Researcher: What is the target, and where does the binder sit?

Modeller: It is a Pseudomonas antibiotic biosynthesis monooxygenase. The binder, a nanobody, covers a helical surface and the neighboring strand. All structures and binding effects here are predictions, with nothing made or measured.

Researcher: These are the sequences, numbered sequentially rather than by an antibody scheme.

Target: MTTYQRALIRANNGCDEVLGAYLCEAFDHASSIAGCTAFTIEADPQFSSSWRLNATWESTEAMQAFIGGEQLAQVLSHALQQGWIREINCNVPHSRAAA

Starting binder: EVQLVESGGGLVQAGGSLRLSCAASGRIFSRLEVGWFRQAPGKERTFVARISWSGGSTYYADSVKGRFTISRDNAKNTVYLQMNSLKPEDTAIYYCAALVVDENSTISLYWGQGTQVTVSS

Here is the predicted structure of the unmutated complex.
Amino acid sequence: MTTYQRALIRANNGCDEVLGAYLCEAFDHASSIAGCTAFTIEADPQFSSSWRLNATWESTEAMQAFIGGEQLAQVLSHALQQGWIREINCNVPHSRAAA
Amino acid sequence: EVQLVESGGGLVQAGGSLRLSCAASGRIFSRLEVGWFRQAPGKERTFVARISWSGGSTYYADSVKGRFTISRDNAKNTVYLQMNSLKPEDTAIYYCAALVVDENSTISLYWGQGTQVTVSS
Repeated sequence: MTTYQRALIRANNGCDEVLGAYLCEAFDHASSIAGCTAFTIEADPQFSSSWRLNATWESTEAMQAFIGGEQLAQVLSHALQQGWIREINCNVPHSRAAA
Repeated sequence: EVQLVESGGGLVQAGGSLRLSCAASGRIFSRLEVGWFRQAPGKERTFVARISWSGGSTYYADSVKGRFTISRDNAKNTVYLQMNSLKPEDTAIYYCAALVVDENSTISLYWGQGTQVTVSS
């Protein structure tokens, strides 16, 4: 089953460009991720200093393997350690409505 | 919803020790990383230590290497920061942060409310 995912990552003050460049470099080969059929990174037009990551997956299992995988953990942990990240909000576009 | 609660802060003389705890509660399906950060008055929050969940790897800021030790107790959903040989410059509010996956496969960054550590000379 095709699964869609979106994440919003908000940069700390003055870190939007360095965060964006880092994320683009870190996922430059996203087409090589098992089960990933599309992966994009773009500046969020509605929220300043925010980056939007969009991914499409062949299955929920492929998405879950990536989400729990070491590559993503290392990328996010490094950015957080550097002080670039203020917030992370990752919502699946087809997820259940929030309660 | 995940809640992180720090404890173990307080007033201590230089050279002393404290152990901070970060207890996680709520719906946690998996945890990617837990870390400690600190914020001195008038300064930005800075990294102190982190522990990766998958491999148990630890990382430390240069200013605390050899003095601080991060560890975890998976059964209690708790991460500890053992702080030894404390110096006045370690005075700050200490925050824990966690990257977690919830029941909806959502990655979120959570912060605790912080615990004050004050080191007097």

The start is the current lead. What does L99->S/S108->Y do?

Modeller: In the binder's CDR3, L99 rests on target L76 and S108 grazes I88. Predicted binding is sharply reduced. No reliable pose emerges, so contacts cannot explain it, though serine plausibly leaves target L76 poorly covered.

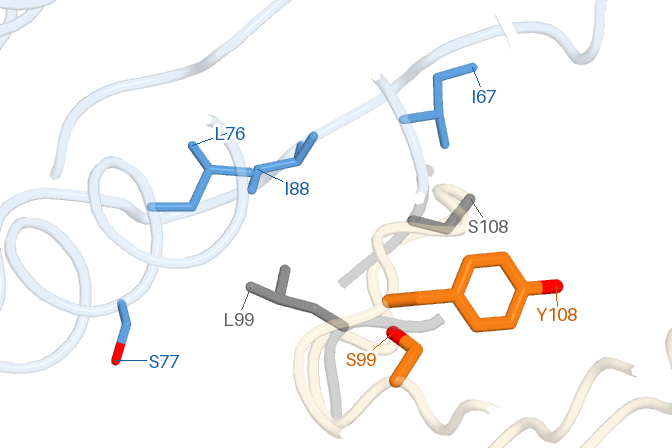
L99->S/S108->Y near target L76 and I88, with old side chains gray, new ones orange and target residues blue. Each close-up shows one of several predicted models, with close polar atoms joined by dashes; a bond that most other predictions lack is treated as absent in the text.

Researcher: And N104->F/L109->M?

Modeller: In CDR3, N104 has no lasting contact, while L109 lies against target L80 and I88. The calculation strongly disfavors this variant. Its placement is again uncertain; flexible methionine may fit less well than leucine, but either mutation could be responsible.

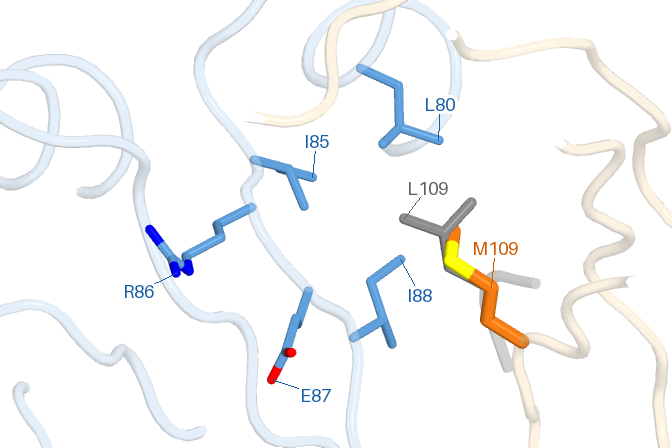
L109->M near target L80 and I88.

Researcher: What about T106->N/S108->N?

Modeller: Binder T106 touches target C90, and S108 brushes I88. Predicted binding is improved, making this the current lead. N106 keeps C90 and hydrogen-bonds to target N91, while N108 lightly touches I88 and C90. Amides both donate and accept hydrogen bonds, which may suit this strand's end.

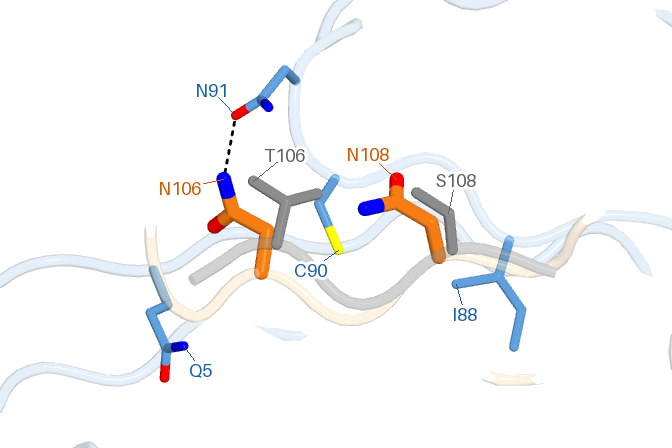
T106->N/S108->N near target I88, C90 and N91.

Researcher: How does S30->K/S105->Y fare?

Modeller: S30, in CDR1, has no persistent partner; the backbone of S105, in CDR3, hydrogen-bonds to target Q5. The calculation favors the pair, and both carry forward. K30 reaches the backbone of target G68 with a hydrogen bond, and Y105 lies on M63, Q64 and I67. The longer side chains probably extend the interface along the helix.

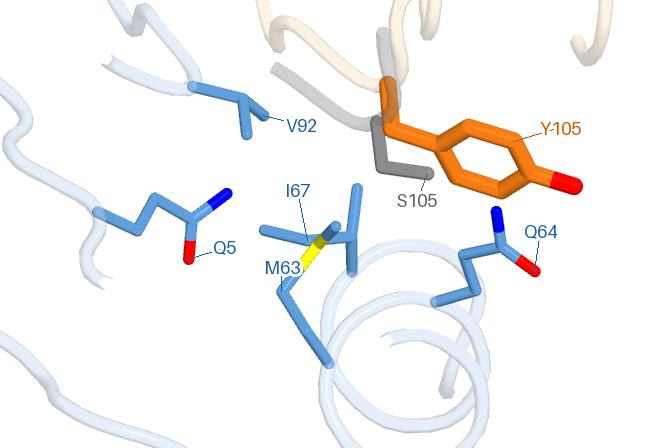
S105->Y near target M63, Q64 and I67.

Researcher: What happens with N104->D/I107->L?

Modeller: Binder N104 now skims target V92, and I107 contacts I67, L72 and L76. Predicted binding is improved, so both join the current lead. D104 still only skims V92, while L107 touches L72. Backbone hydrogen bonds pair L107 with target C90 and L109 with I88, and N108 bonds to N89. This strand pairing seems to outweigh lost packing on target M63 and C90.

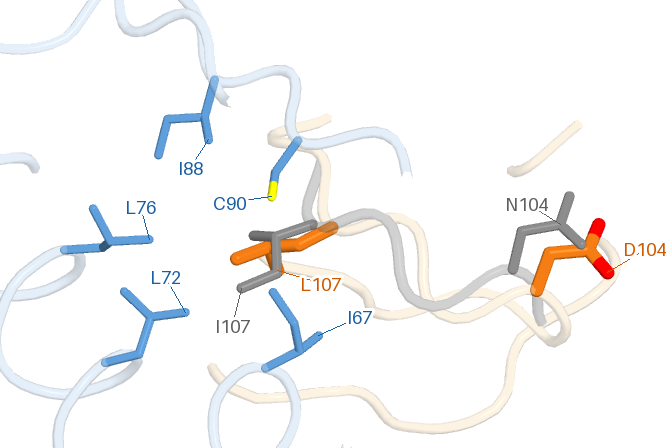
N104->D/I107->L near target L72, I88 and C90.

Researcher: And R50->S/L107->H?

Modeller: R50, in CDR2, touches target S77 and hydrogen-bonds to Q81; L107 contacts L72 and pairs with C90. Predicted binding is greatly reduced. S50 hardly reaches Q81. H107 touches I67, L72 and L76, but the C90 pairing and N108's bond to N89 disappear. Serine is probably too short, and histidine may be too polar for that patch.

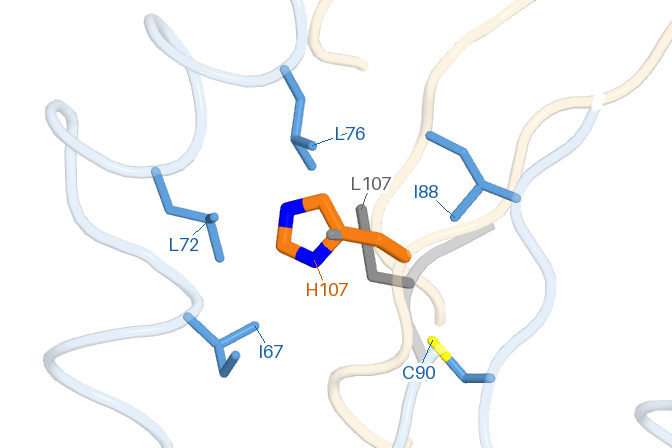
L107->H near target I67, L72, L76 and C90.

Researcher: What does L99->S/V101->F give?

Modeller: These CDR3 residues cover target L76 and I67, respectively. The variant is heavily disfavored by the calculation. Without a dependable pose the cause is unclear, although both variants with S99 behave this way, suggesting that the leucine matters.

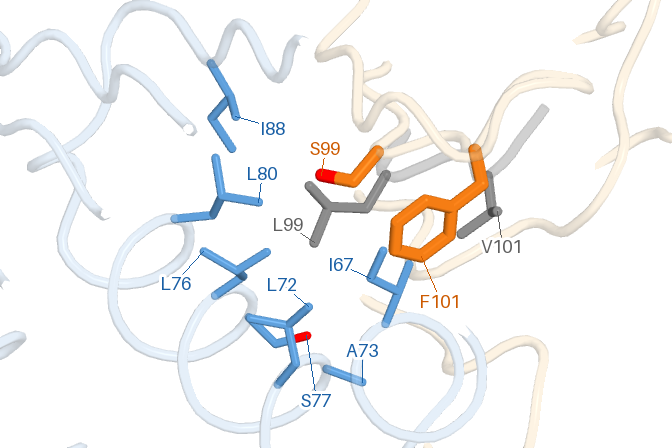
L99->S/V101->F near target I67 and L76.

Researcher: How about Y105->T/N108->L?

Modeller: Binder Y105 rests on target Q64, and N108 hydrogen-bonds to N89. Predicted binding is reduced. T105 keeps Q64, but L108 merely grazes I88, and L109 loses its backbone pairing. Leucine's side chain cannot hydrogen-bond, which may loosen the strand.

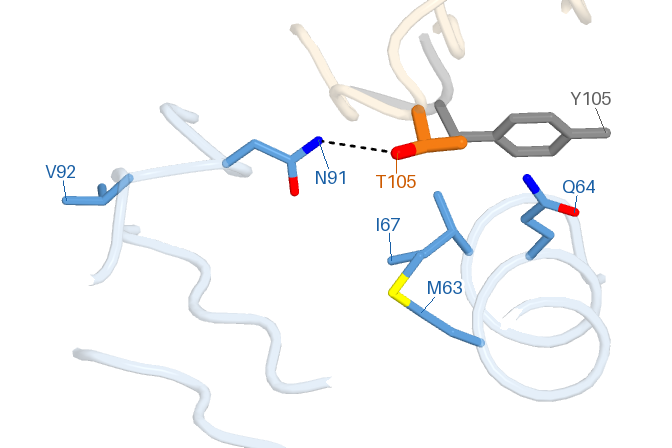
Y105->T near target Q64 and I67.

Researcher: What comes of E33->V/S52->I?

Modeller: E33, in CDR1, lies against target S77; S52, in CDR2, makes no regular contact. This pair is favored by the calculation and enters the current lead. V33 and I52 both meet S77. Binder Y59 gains Q81 and L99 gains I88, though R50 and L107 shed some packing. Nonpolar side chains may cover this helix more snugly.

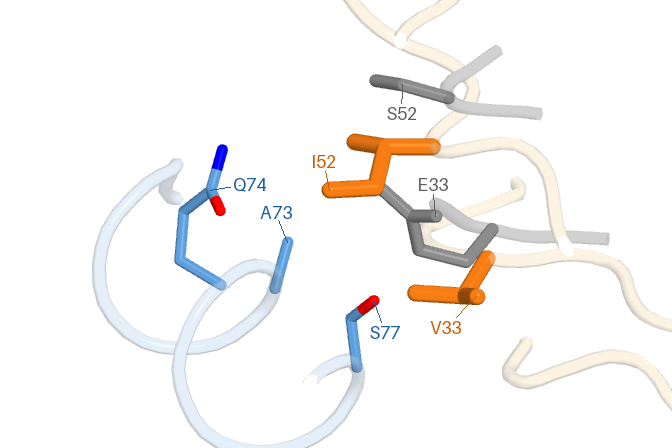
E33->V/S52->I near target A73, Q74 and S77.

Researcher: And I52->F/L109->W?

Modeller: Binder I52 touches target S77; L109 contacts L80 and I88 and pairs with the I88 backbone. Predicted binding is much reduced. F52 adds Q74 and W109 retains both side-chain contacts, but the pairing goes, as do bonds from binder N108 to N89 and W111 to R86. The bulky indole may push the strands apart.

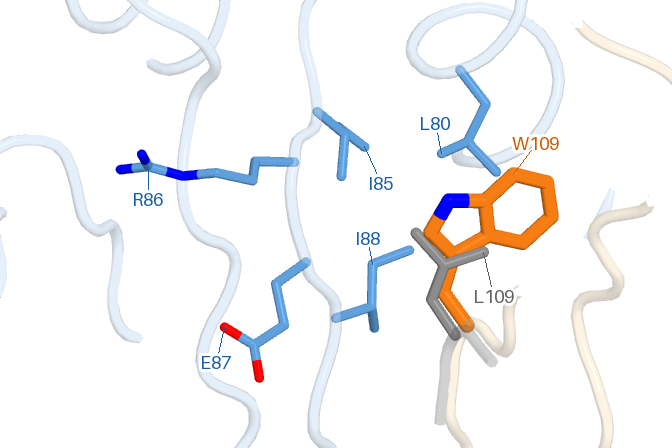
L109->W near target L80, R86 and I88.

Researcher: What about L99->T/N106->T?

Modeller: Binder L99 spans target L76 and I88, and N106 sits against N91. The calculation disfavors it. T99 keeps only L76, T106 just brushes C90 and V92, and N108 loses its N89 bond. Threonine may lack the reach needed at either position.

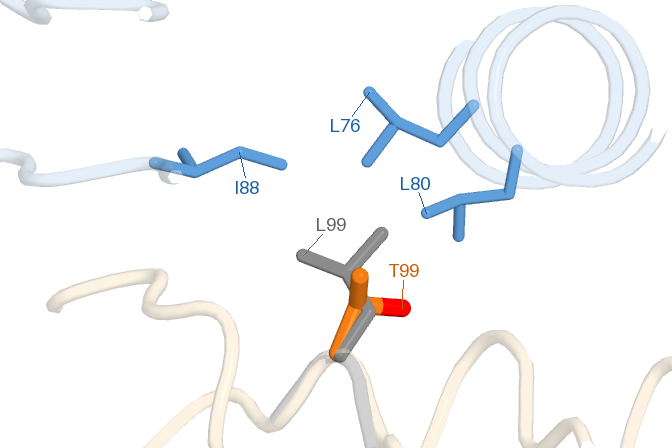
L99->T near target L76, L80 and I88.

Researcher: How does V34->S/V100->I compare?

Modeller: Neither V34 in CDR1 nor V100 in CDR3 consistently touches the target. Predicted binding is essentially unchanged, and the current lead stays. Binder L107 regains target L72, but neither replacement engages the target, which probably explains the indifference.

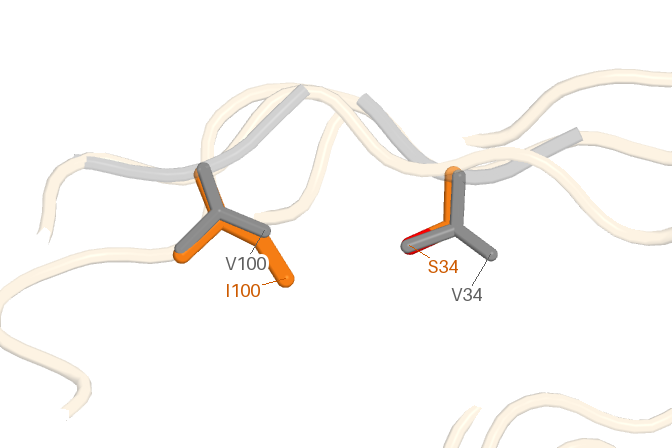
V34->S/V100->I, with no target residue close enough to draw.

Researcher: And R50->P/L107->I?

Modeller: Binder R50 hydrogen-bonds to target S77 and Q81; L107 touches I67 and pairs with C90. Predicted binding is markedly reduced. P50 contacts Q81 without hydrogen bonds. I107 keeps both its partners, yet binder K30, L109 and W111 lose their bonds to the target backbone. Losing arginine is a plausible cause, though isoleucine may contribute.

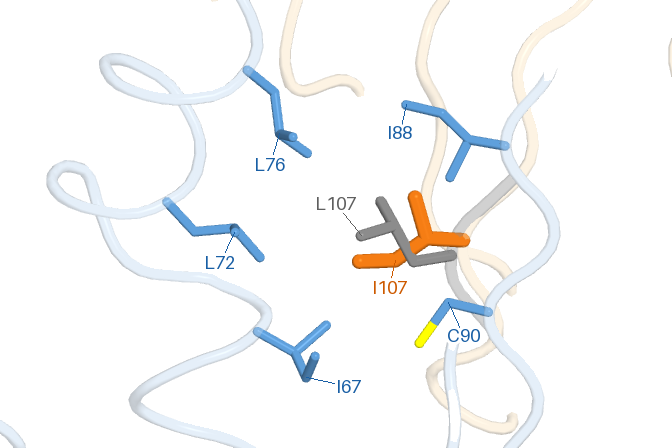
L107->I near target I67 and C90.

Researcher: What does N106->L/L109->Y do?

Modeller: Binder N106 meets target N91, while L109 contacts L80 and pairs with I88. The calculation strongly disfavors the combination. L106 shifts to V92 and P93, and Y109 spreads over L80, I85, R86 and I88. Hydrogen bonds to target I88, N89 and C90 vanish, suggesting that added bulk disrupts the pairing.

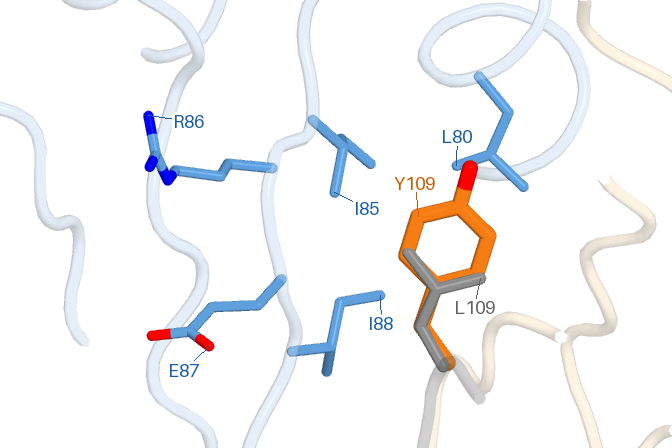
L109->Y near target L80, I85, R86 and I88.

Researcher: How about Y59->H/N106->M?

Modeller: Y59, in CDR2, leans on target Q81, and N106 on N91. Predicted binding is reduced. H59 retains Q81, and M106 touches C90, N91 and V92, so the contacts offer no clear explanation.

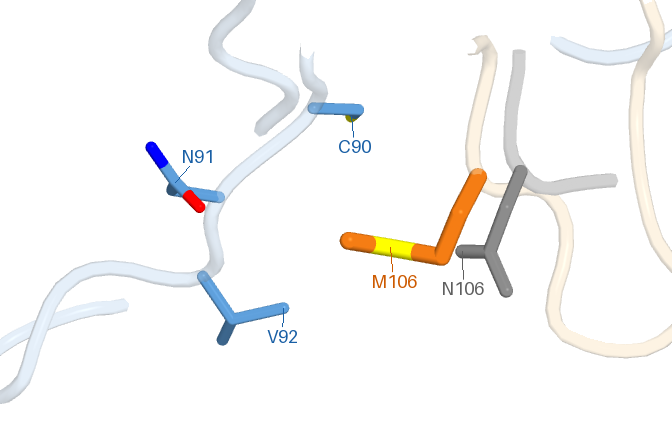
N106->M near target C90, N91 and V92.

Researcher: And S54->N/V101->K?

Modeller: S54, in CDR2, grazes target E70, and V101 covers I67. This variant is strongly disfavored by the calculation. N54 finds no stable partner. K101 still touches I67, but binder K30 loses its G68 bond and N106 leaves N91. A charge beside nonpolar I67 is probably costly.

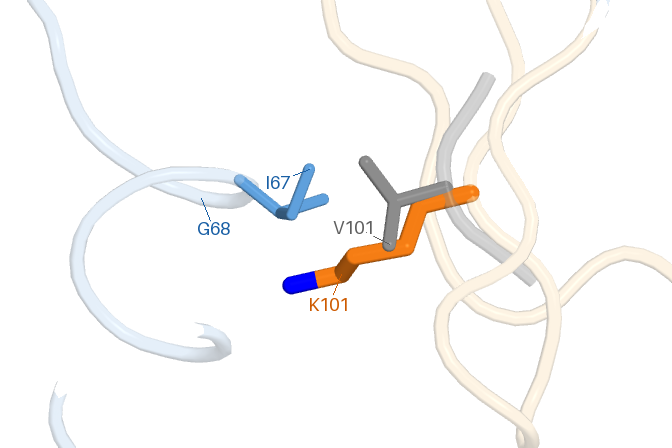
V101->K near target I67 and G68.

Researcher: Which design is best overall?

Modeller: The one carrying S30->K/E33->V/S52->I/N104->D/S105->Y/T106->N/I107->L/S108->N. Its predicted binding is greatly improved over the start, with a confidently modelled interface.

Its sequence: EVQLVESGGGLVQAGGSLRLSCAASGRIFKRLVVGWFRQAPGKERTFVARIIWSGGSTYYADSVKGRFTISRDNAKNTVYLQMNSLKPEDTAIYYCAALVVDEDYNLNLYWGQGTQVTVSS

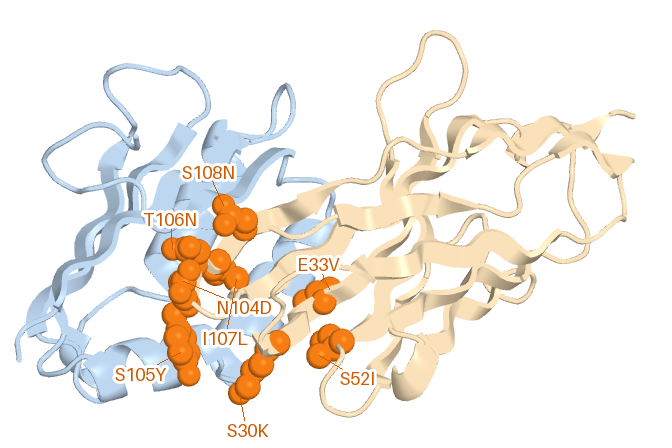
The final complex, with the target pale blue, the binder pale orange and side chains that differ from the start as orange spheres.

Researcher: What does this target want from a binder?

Modeller: The predictions favor a CDR3 that pairs with the target strand while covering the adjacent nonpolar surface. Binder L107 and L109 bond to the backbones of C90 and I88, framework W111 bonds to that of R86, and asparagines at 106 and 108 meet N91 and N89. Aliphatic L99, V101, L107 and L109 cover target I67, L76, L80 and I88.

Along the helices, the favored arrangement has binder R50 hydrogen-bonding to S77 and Q81, nonpolar V33 and I52 on S77, and aromatic F47 and Y59 on Q81. Long K30 reaches G68, and Y105 covers Q64.

The calculations argue against small polar residues at binder 99, charge or bulk at 101, histidine at 107, aromatics at 109, and replacing R50 or either asparagine. Because mutations come in pairs, each individual preference remains an inference.